# Nanobody substitutions against a Streptomyces barstar domain protein

The target is a barstar (barnase inhibitor) domain-containing protein from Streptomyces.

Target sequence: MRNLLNVVITGAASLGPGPRPCPGQREETMTSHREHGEDVGIPLAPGVHRWLPGATEAGAEAALRRAASEGRRATALDLTAVVDKETFLAECARALDLPGWFGGTWDSLYDCLIDLSWWGTPRGYLIVARGWHALERNAPGLTGTPAGIAEDATAHWLSRATPMTVLLG

Starting nanobody, numbered sequentially along the chain: QVQLQESGGGLVQAGGSLRLSCAASGSISSIRLLTWYRQAPGKQREWVATMNNKGVSAYASSVEGRFTLSRDNAKNTVYLQMNSLKPEDTAVYYCNLYRDGVEYWGQGTQVTVSS

The predicted pose of the binder on its target:
Amino acid sequence: MRNLLNVVITGAASLGPGPRPCPGQREETMTSHREHGEDVGIPLAPGVHRWLPGATEAGAEAALRRAASEGRRATALDLTAVVDKETFLAECARALDLPGWFGGTWDSLYDCLIDLSWWGTPRGYLIVARGWHALERNAPGLTGTPAGIAEDATAHWLSRATPMTVLLG
Amino acid sequence: QVQLQESGGGLVQAGGSLRLSCAASGSISSIRLLTWYRQAPGKQREWVATMNNKGVSAYASSVEGRFTLSRDNAKNTVYLQMNSLKPEDTAVYYCNLYRDGVEYWGQGTQVTVSS
């Protein structure tokens, strides 16, 4: 059986700026867990998943490339400059190519995430949220709502046989 | 808080069947997605199947047609029926869910398929 993936749809030249030198990377030497590295071959399972402690930017890039090679639309959010709802939603608008009808609200973000028609009809979606753990520490009241939105959106896409994966890094 | 407990693993000959259970300590009716993963020795953890809160399921291509998810909300349990098992299905199987910003994992159950 031949799988005719729309790889061309992934014509984005750069997969978001994957800032190589993000130093604040005090990769926590977390306890115990399976390490790092090769574990970032995290399966592109539907749903919201936390990046294991020690996951690297190289692993995130590999996940984005793998998703694209499988005909999925893949993008990264850079949350490192996010400090409030407004800056969070602005980064979403940038990274997700949100259309002019995006209202700049949490509800409008959800409506966009379950639409995504401006990206055509890919085989699925991957969104990598870089800087999520730091954001949870630095703005603990900010991340709950967008996490819930991601949970609802990923469940929505399962019902439409189009998997969406959101990785929180 | 949610605790997950897998069961139903064991040793089976190729071509056989097993049913795995993932029992949750709380109601699963509000859980948006529940996922099974597996991990063979020396390999990366691999997605197997996912069910959403409306009972719709998706499967990895390696198991599609052989594995089936189902749920029993009264028992707060999701089942993975595994048919036509192959030696490459040998792994520790984990159930996983994400709820309210927290990711929960079970302890895993071993499935061994002999040739």

All structures and outcomes here are computational predictions, untested by experiment.

## CDR1 and CDR2 at the target helix

Problem: The template, meaning the best binder so far, is initially the starting nanobody. Does changing its arginine 32 to lysine, lysine 54 to leucine and alanine 58 to leucine improve or worsen binding?

Solution: Predicted binding improves, and this design becomes the template. In CDR1, Lys32 keeps the salt bridge to target Asp152 but loses the one to Glu151. In CDR2, position 54 still only grazes target Ser159, while Leu58 packs against target Leu158, Ala161 and Pro163, a patch alanine hardly reaches. That hydrophobic contact plausibly helps, though no substitution is isolated.

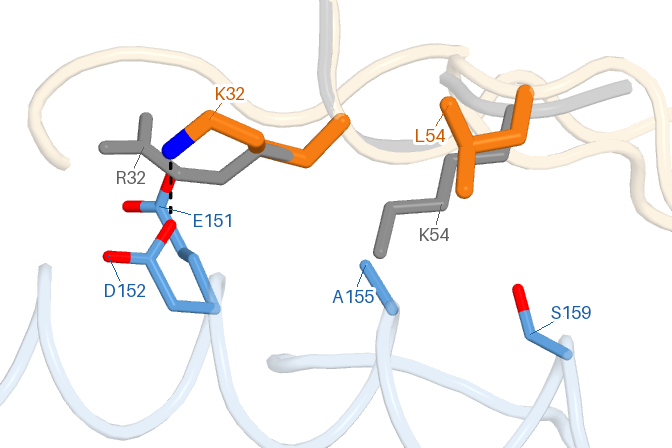
Arginine 32 to lysine and lysine 54 to leucine near target Glu151, Asp152 and Ser159, with old side chains gray, new ones orange and target residues blue. Dashes in these pictures mark polar contacts in a single prediction; a bond that most other predictions lack is treated as absent in the text.

Problem: Is leucine 33 to valine with asparagine 52 to arginine bad news for binding?

Solution: Yes, predicted binding suffers badly, and no reliable pose emerges. In the template, Leu33 packs against target Ala155 and Leu158, while Asn52 hydrogen-bonds to target Ser159 and the Ala155 backbone. Valine may be too short, arginine too long, or both.

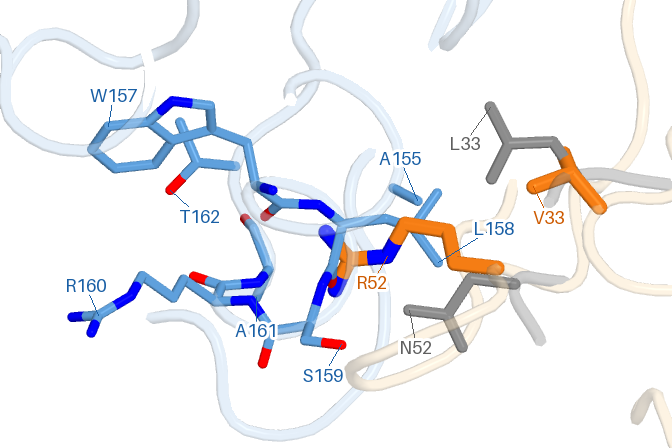
Leucine 33 to valine and asparagine 52 to arginine, overlaid on the template's pose near target Ala155, Leu158 and Ser159.

Problem: Determine whether leucine 33 to tyrosine with valine 56 to phenylalanine retains, exceeds or falls short of the template's binding.

Solution: It falls short in the prediction. Tyr33 trades packing on target Ala155 and Leu158 for contact with Gly47 and hydrogen bonds to Thr154 and the helix backbone. Phe56 keeps target Ser159 but loses Leu158. The new polar contacts may not repay the lost hydrophobic ones.

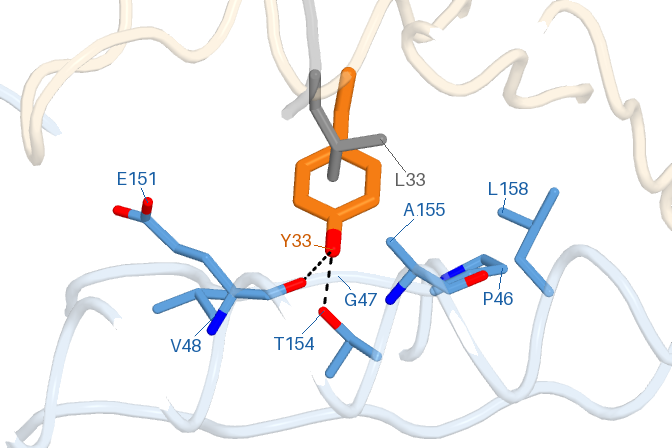
Leucine 33 to tyrosine near target Gly47, Thr154, Ala155 and Leu158.

## CDR3 and neighbouring contacts

Problem: Does tyrosine 98 to phenylalanine improve or worsen binding?

Solution: It improves predicted binding and enters the template. This CDR3 ring keeps its contacts with target Val48 and Glu151 and adds Ala147 and Leu168, suggesting that it settles better into a largely nonpolar site without the hydroxyl. As the pose shifts, binder Tyr37 hydrogen-bonds to target His49 and binder Arg99 pairs with target Glu151.

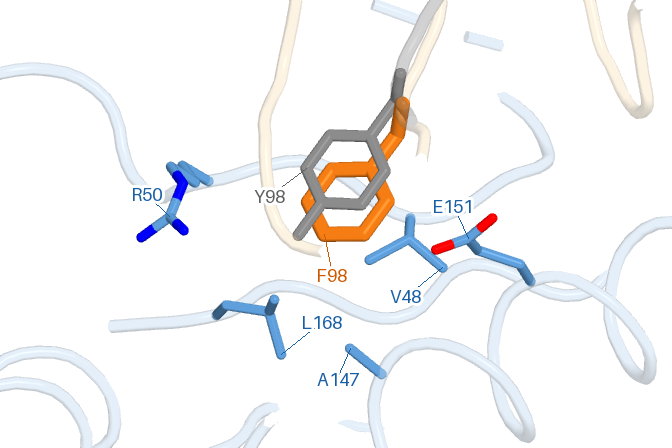
Tyrosine 98 to phenylalanine among target Val48, Ala147, Glu151 and Leu168.

Problem: Is threonine 50 to tyrosine bad news for binding?

Solution: Yes, predicted binding drops sharply, with no dependable pose. Thr50 in CDR2 rests against target Pro46 and Leu158, where a large ring probably lacks room.

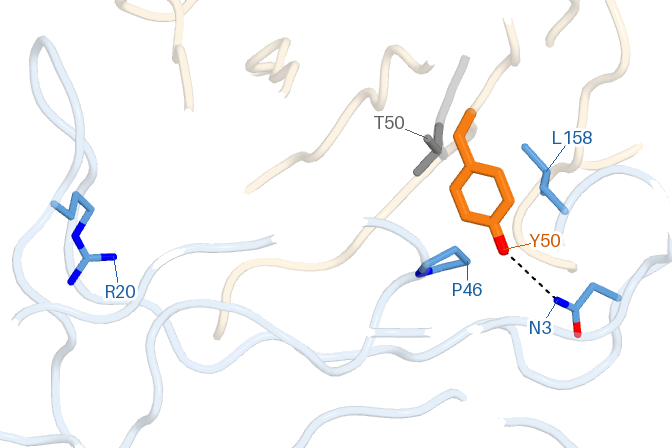
Threonine 50 to tyrosine near target Pro46 and Leu158.

Problem: Determine how threonine 35 to arginine with glutamate 103 to asparagine compares with the template.

Solution: Predicted binding falls far short. Thr35 makes only glancing contact, whereas Arg35 hydrogen-bonds to target His49 and the Pro46 and Val48 backbone. However, the shorter Asn103 loses glutamate's hydrogen bonds to target His49 and the Arg50 backbone, and binder Tyr37 leaves target Pro43 and Ala45. Crowding at 35 or lost reach at 103 could be responsible.

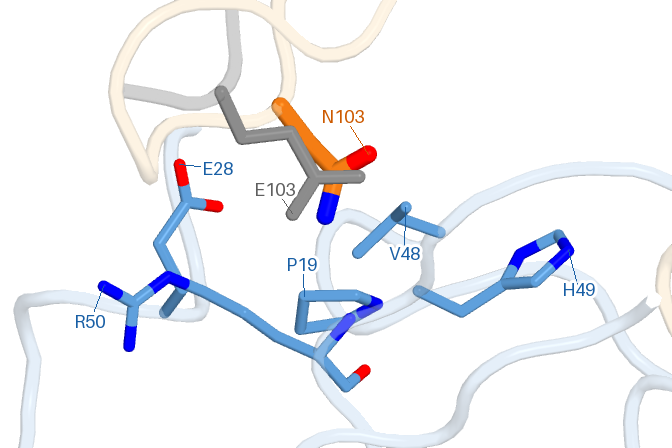
Glutamate 103 to asparagine beside target Val48, His49 and Arg50.

Problem: Does leucine 33 to glycine with aspartate 100 to tryptophan improve or worsen binding?

Solution: It greatly worsens predicted binding and leaves the pose uncertain. Glycine removes the side chain covering target Thr154, Ala155 and Leu158. Tryptophan removes a like charge near target Glu151, to which Asp100 bonds through its backbone, but adds considerable bulk. Their effects cannot be separated.

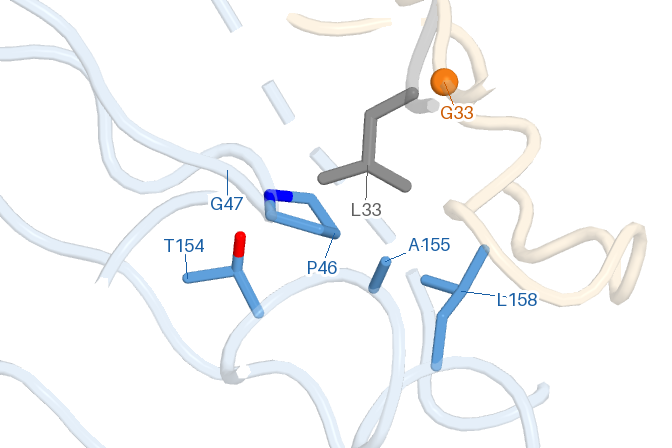
Leucine 33 to glycine, overlaid on the template's pose near target Thr154, Ala155 and Leu158.

## Around target Leu158, Ser159 and the strand at His49

Problem: Is leucine 58 to isoleucine with tyrosine 59 to serine bad news for binding?

Solution: No, the prediction is neutral, and the template stays. Ile58 keeps target Leu158 and Pro163 and exchanges Ala161 for Pro46, so a similar hydrophobic side chain seems to serve. Neither residue at 59 makes steady contact.

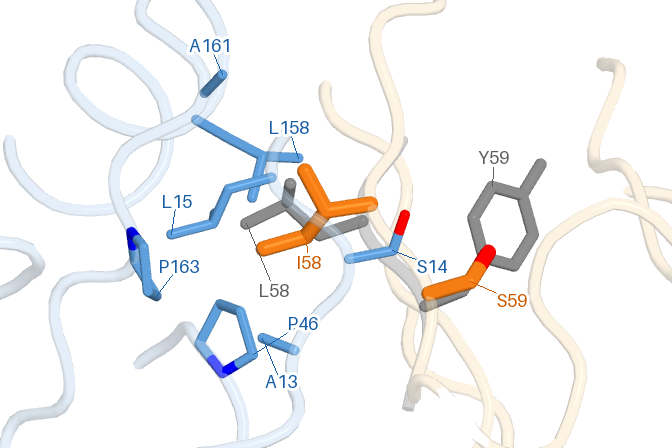
Leucine 58 to isoleucine and tyrosine 59 to serine, with target Pro46, Leu158, Ala161 and Pro163.

Problem: Determine whether valine 56 to threonine retains, exceeds or falls short of the template's binding.

Solution: It retains predicted binding and is not carried forward. Similar in shape to valine, threonine packs against target Ser159 too, and its hydroxyl gains no hydrogen bond to the target.

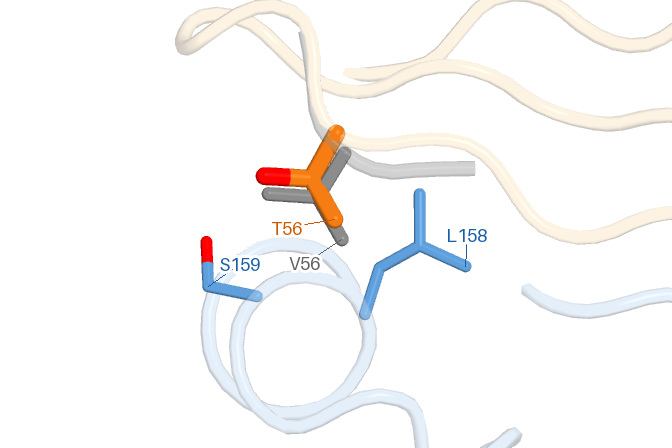
Valine 56 to threonine beside target Leu158 and Ser159.

Problem: Does valine 56 to asparagine with glutamate 103 to glutamine improve or worsen binding?

Solution: Predicted binding improves, and both substitutions join the template. Asn56 adds a hydrogen bond to target Ser159. Gln103 gives up the hydrogen bond to target His49 but bonds to the backbone of Val48 as well as Arg50. Amides can both donate and accept hydrogen bonds, which may suit these sites, though either substitution could supply the gain.

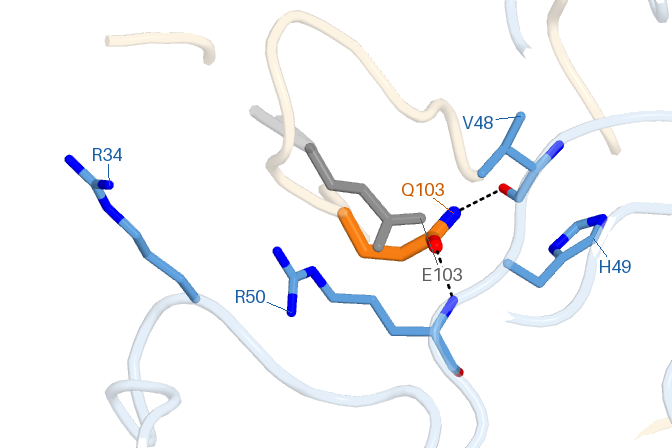
Glutamate 103 to glutamine beside target Val48, His49 and Arg50.

Problem: Is threonine 50 to phenylalanine bad news for binding?

Solution: Yes, predicted binding is much weaker, and no convincing pose appears. Thr50 now packs only against target Pro46. Since phenylalanine fares like tyrosine, ring bulk is a likelier obstacle than the hydroxyl.

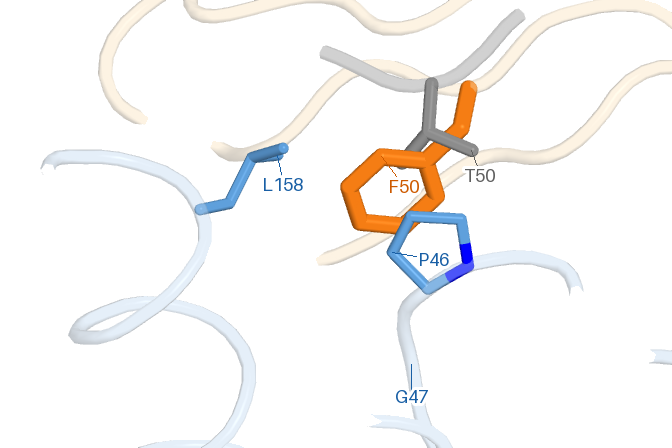
Threonine 50 to phenylalanine near target Pro46, Gly47 and Leu158.

Problem: Determine how leucine 33 to proline, serine 57 to alanine and phenylalanine 98 to tryptophan together compare with the template.

Solution: They fall far short in predicted binding, without a trustworthy pose. Proline could distort CDR1 and forfeit leucine's packing on the target helix, while tryptophan could overfill the site by target Val48 and Leu168. Ser57 only brushes target Leu158, making it a less likely cause.

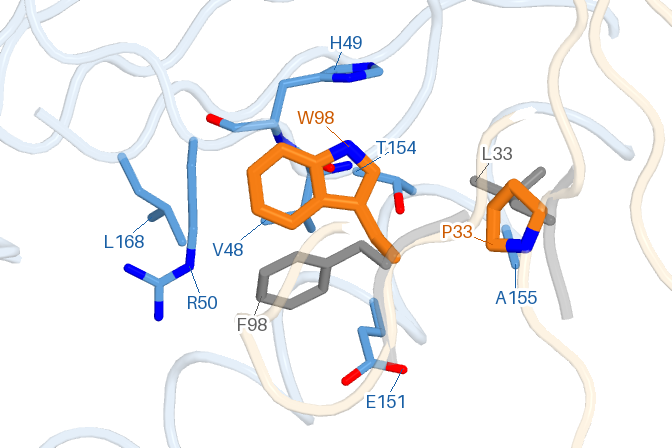
Leucine 33 to proline and phenylalanine 98 to tryptophan, overlaid on the template's pose near target Val48, Thr154, Ala155 and Leu168.

Problem: Do leucine 58 to alanine, asparagine 96 to aspartate and aspartate 100 to phenylalanine together improve or worsen binding?

Solution: They worsen predicted binding. Ala58 loses the packing against target Leu158, Ala161 and Pro163. Position 96 still hardly meets target His49, and Phe100 keeps the backbone bond to target Glu151. The vacated patch is the likeliest explanation, consistent with the first design, but is not isolated.

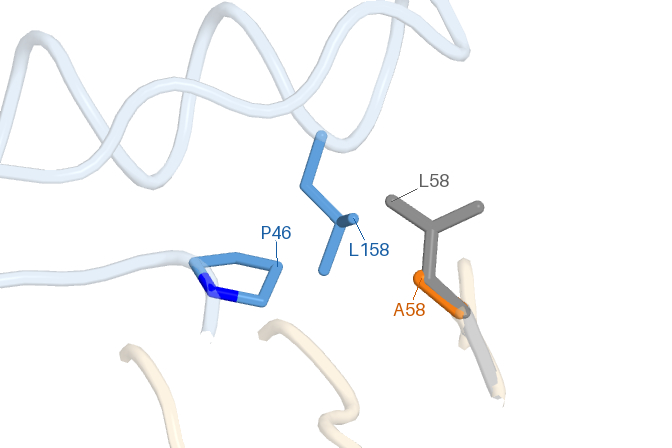
Leucine 58 to alanine near target Pro46 and Leu158.

## Around target Glu151 and Pro46

Problem: Is lysine 32 to leucine bad news for binding?

Solution: No, predicted binding is about level, and the template keeps lysine. Leu32 replaces the salt bridge to target Asp152 with packing on Glu151 and Ala155, so the charge appears dispensable.

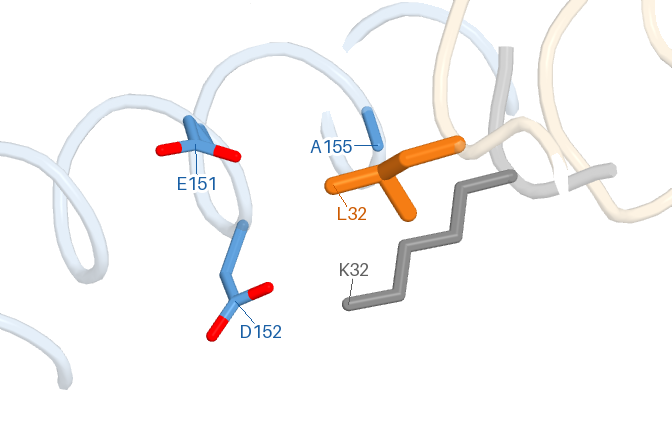
Lysine 32 to leucine beside target Glu151, Asp152 and Ala155.

Problem: Determine whether leucine 54 to phenylalanine with glycine 101 to leucine retains, exceeds or falls short of the template's binding.

Solution: It retains predicted binding, leaving the template unchanged. Position 54 still just skims target Ser159. Leu101 preserves the backbone bond to target Arg50 and adds packing on Thr143 and Gly144. Losses elsewhere, including binder Tyr37's packing on target His49, may offset this.

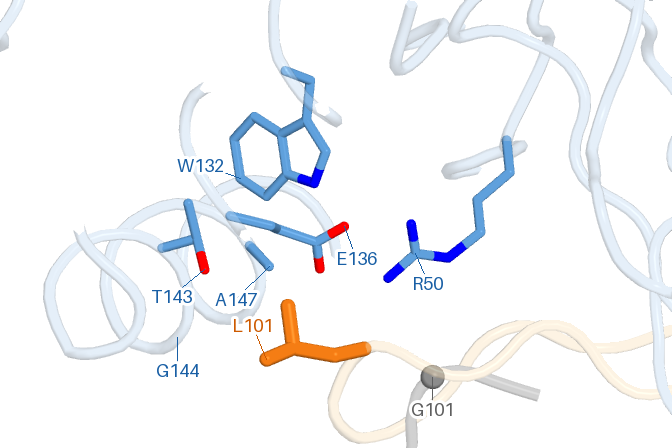
Glycine 101 to leucine near target Arg50, Thr143 and Gly144.

Problem: Does phenylalanine 98 to arginine improve or worsen binding?

Solution: It worsens predicted binding. Arg98 forms a salt bridge with target Glu151 but loses Ala147 and Leu168 and brings positive charge near target Arg50. Binder Tyr37 also loses its hold on target His49. The ion pair seems a poor exchange for nonpolar packing.

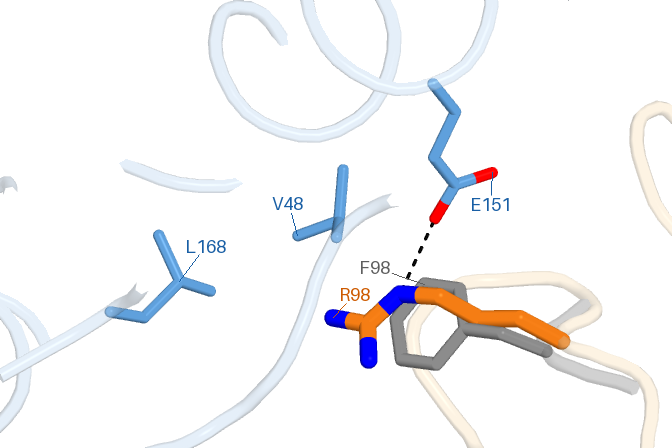
Phenylalanine 98 to arginine among target Val48, Glu151 and Leu168.

Problem: Is phenylalanine 98 to glutamine bad news for binding?

Solution: Yes, predicted binding falls steeply. Gln98 hydrogen-bonds to the target Val48 backbone but also abandons Ala147 and Leu168, and binder Tyr37 again loses target His49. With no charge introduced here, lost packing looks like the shared problem.

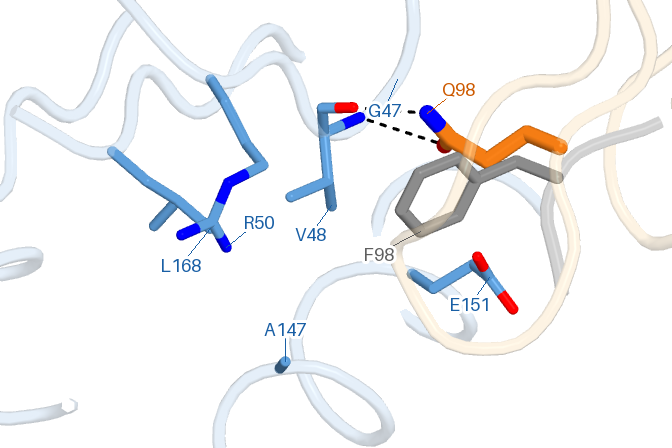
Phenylalanine 98 to glutamine among target Val48, Ala147, Glu151 and Leu168.

Problem: Determine how threonine 50 to tyrosine fares on the current template.

Solution: It falls far short in predicted binding, again without a credible pose. The substitutions at 56 and 103 apparently open no room for a ring where Thr50 meets target Pro46.

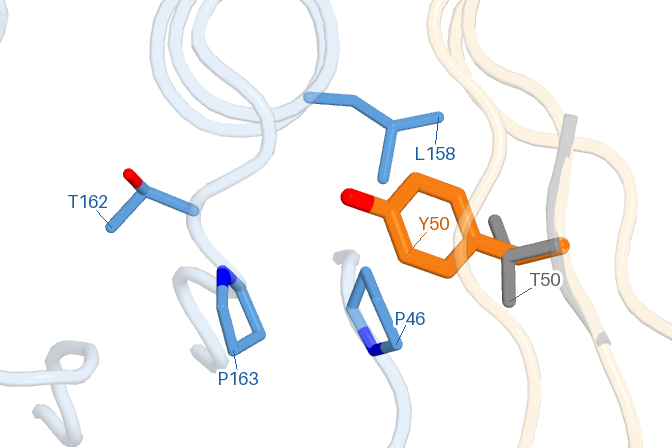
Threonine 50 to tyrosine, overlaid on the template's pose near target Pro46, Leu158 and Pro163.

## The whole interface

The best design carries arginine 32 to lysine, lysine 54 to leucine, valine 56 to asparagine, alanine 58 to leucine, tyrosine 98 to phenylalanine and glutamate 103 to glutamine. It is predicted to bind far better than the start, with a confidently modelled interface.

Final sequence: QVQLQESGGGLVQAGGSLRLSCAASGSISSIKLLTWYRQAPGKQREWVATMNNLGNSLYASSVEGRFTLSRDNAKNTVYLQMNSLKPEDTAVYYCNLFRDGVQYWGQGTQVTVSS

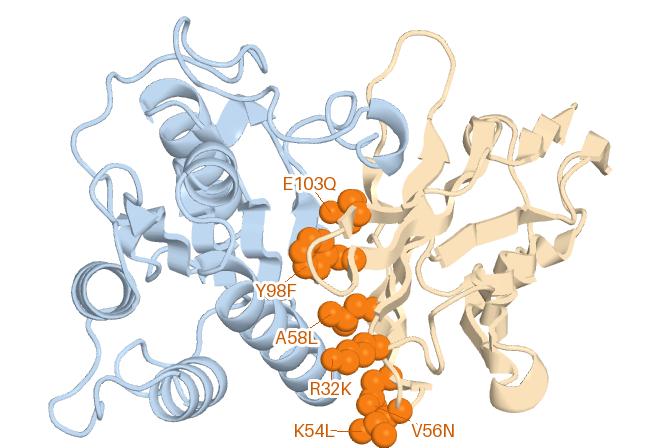
The final complex, with the target pale blue, the binder pale orange and side chains that differ from the start as orange spheres.

The predictions favor a binder that covers this target's nonpolar patches with well-sized side chains. The clearest case is Phe98 against target Val48, Ala147 and Leu168. Designs also fare best with leucine or isoleucine at 58 by target Leu158 and Pro163, and Leu33 on the target helix, although both positions change only alongside others. A compact Thr50 suits target Pro46.

Around these, the predictions favor amides: Asn52 and Asn56 at target Ser159, and Gln103 along the backbone of target Val48 and Arg50. Binder framework residues Tyr37, Arg45 and Trp47, never varied, meet target His49, Asp39 and Pro46 respectively. Positions 32, 54, 59 and 101 appear tolerant.

The predictions argue against aromatic rings at 50, arginine or glutamine at 98, and trading hydrophobic packing at 33 or 98 for extra polar contacts.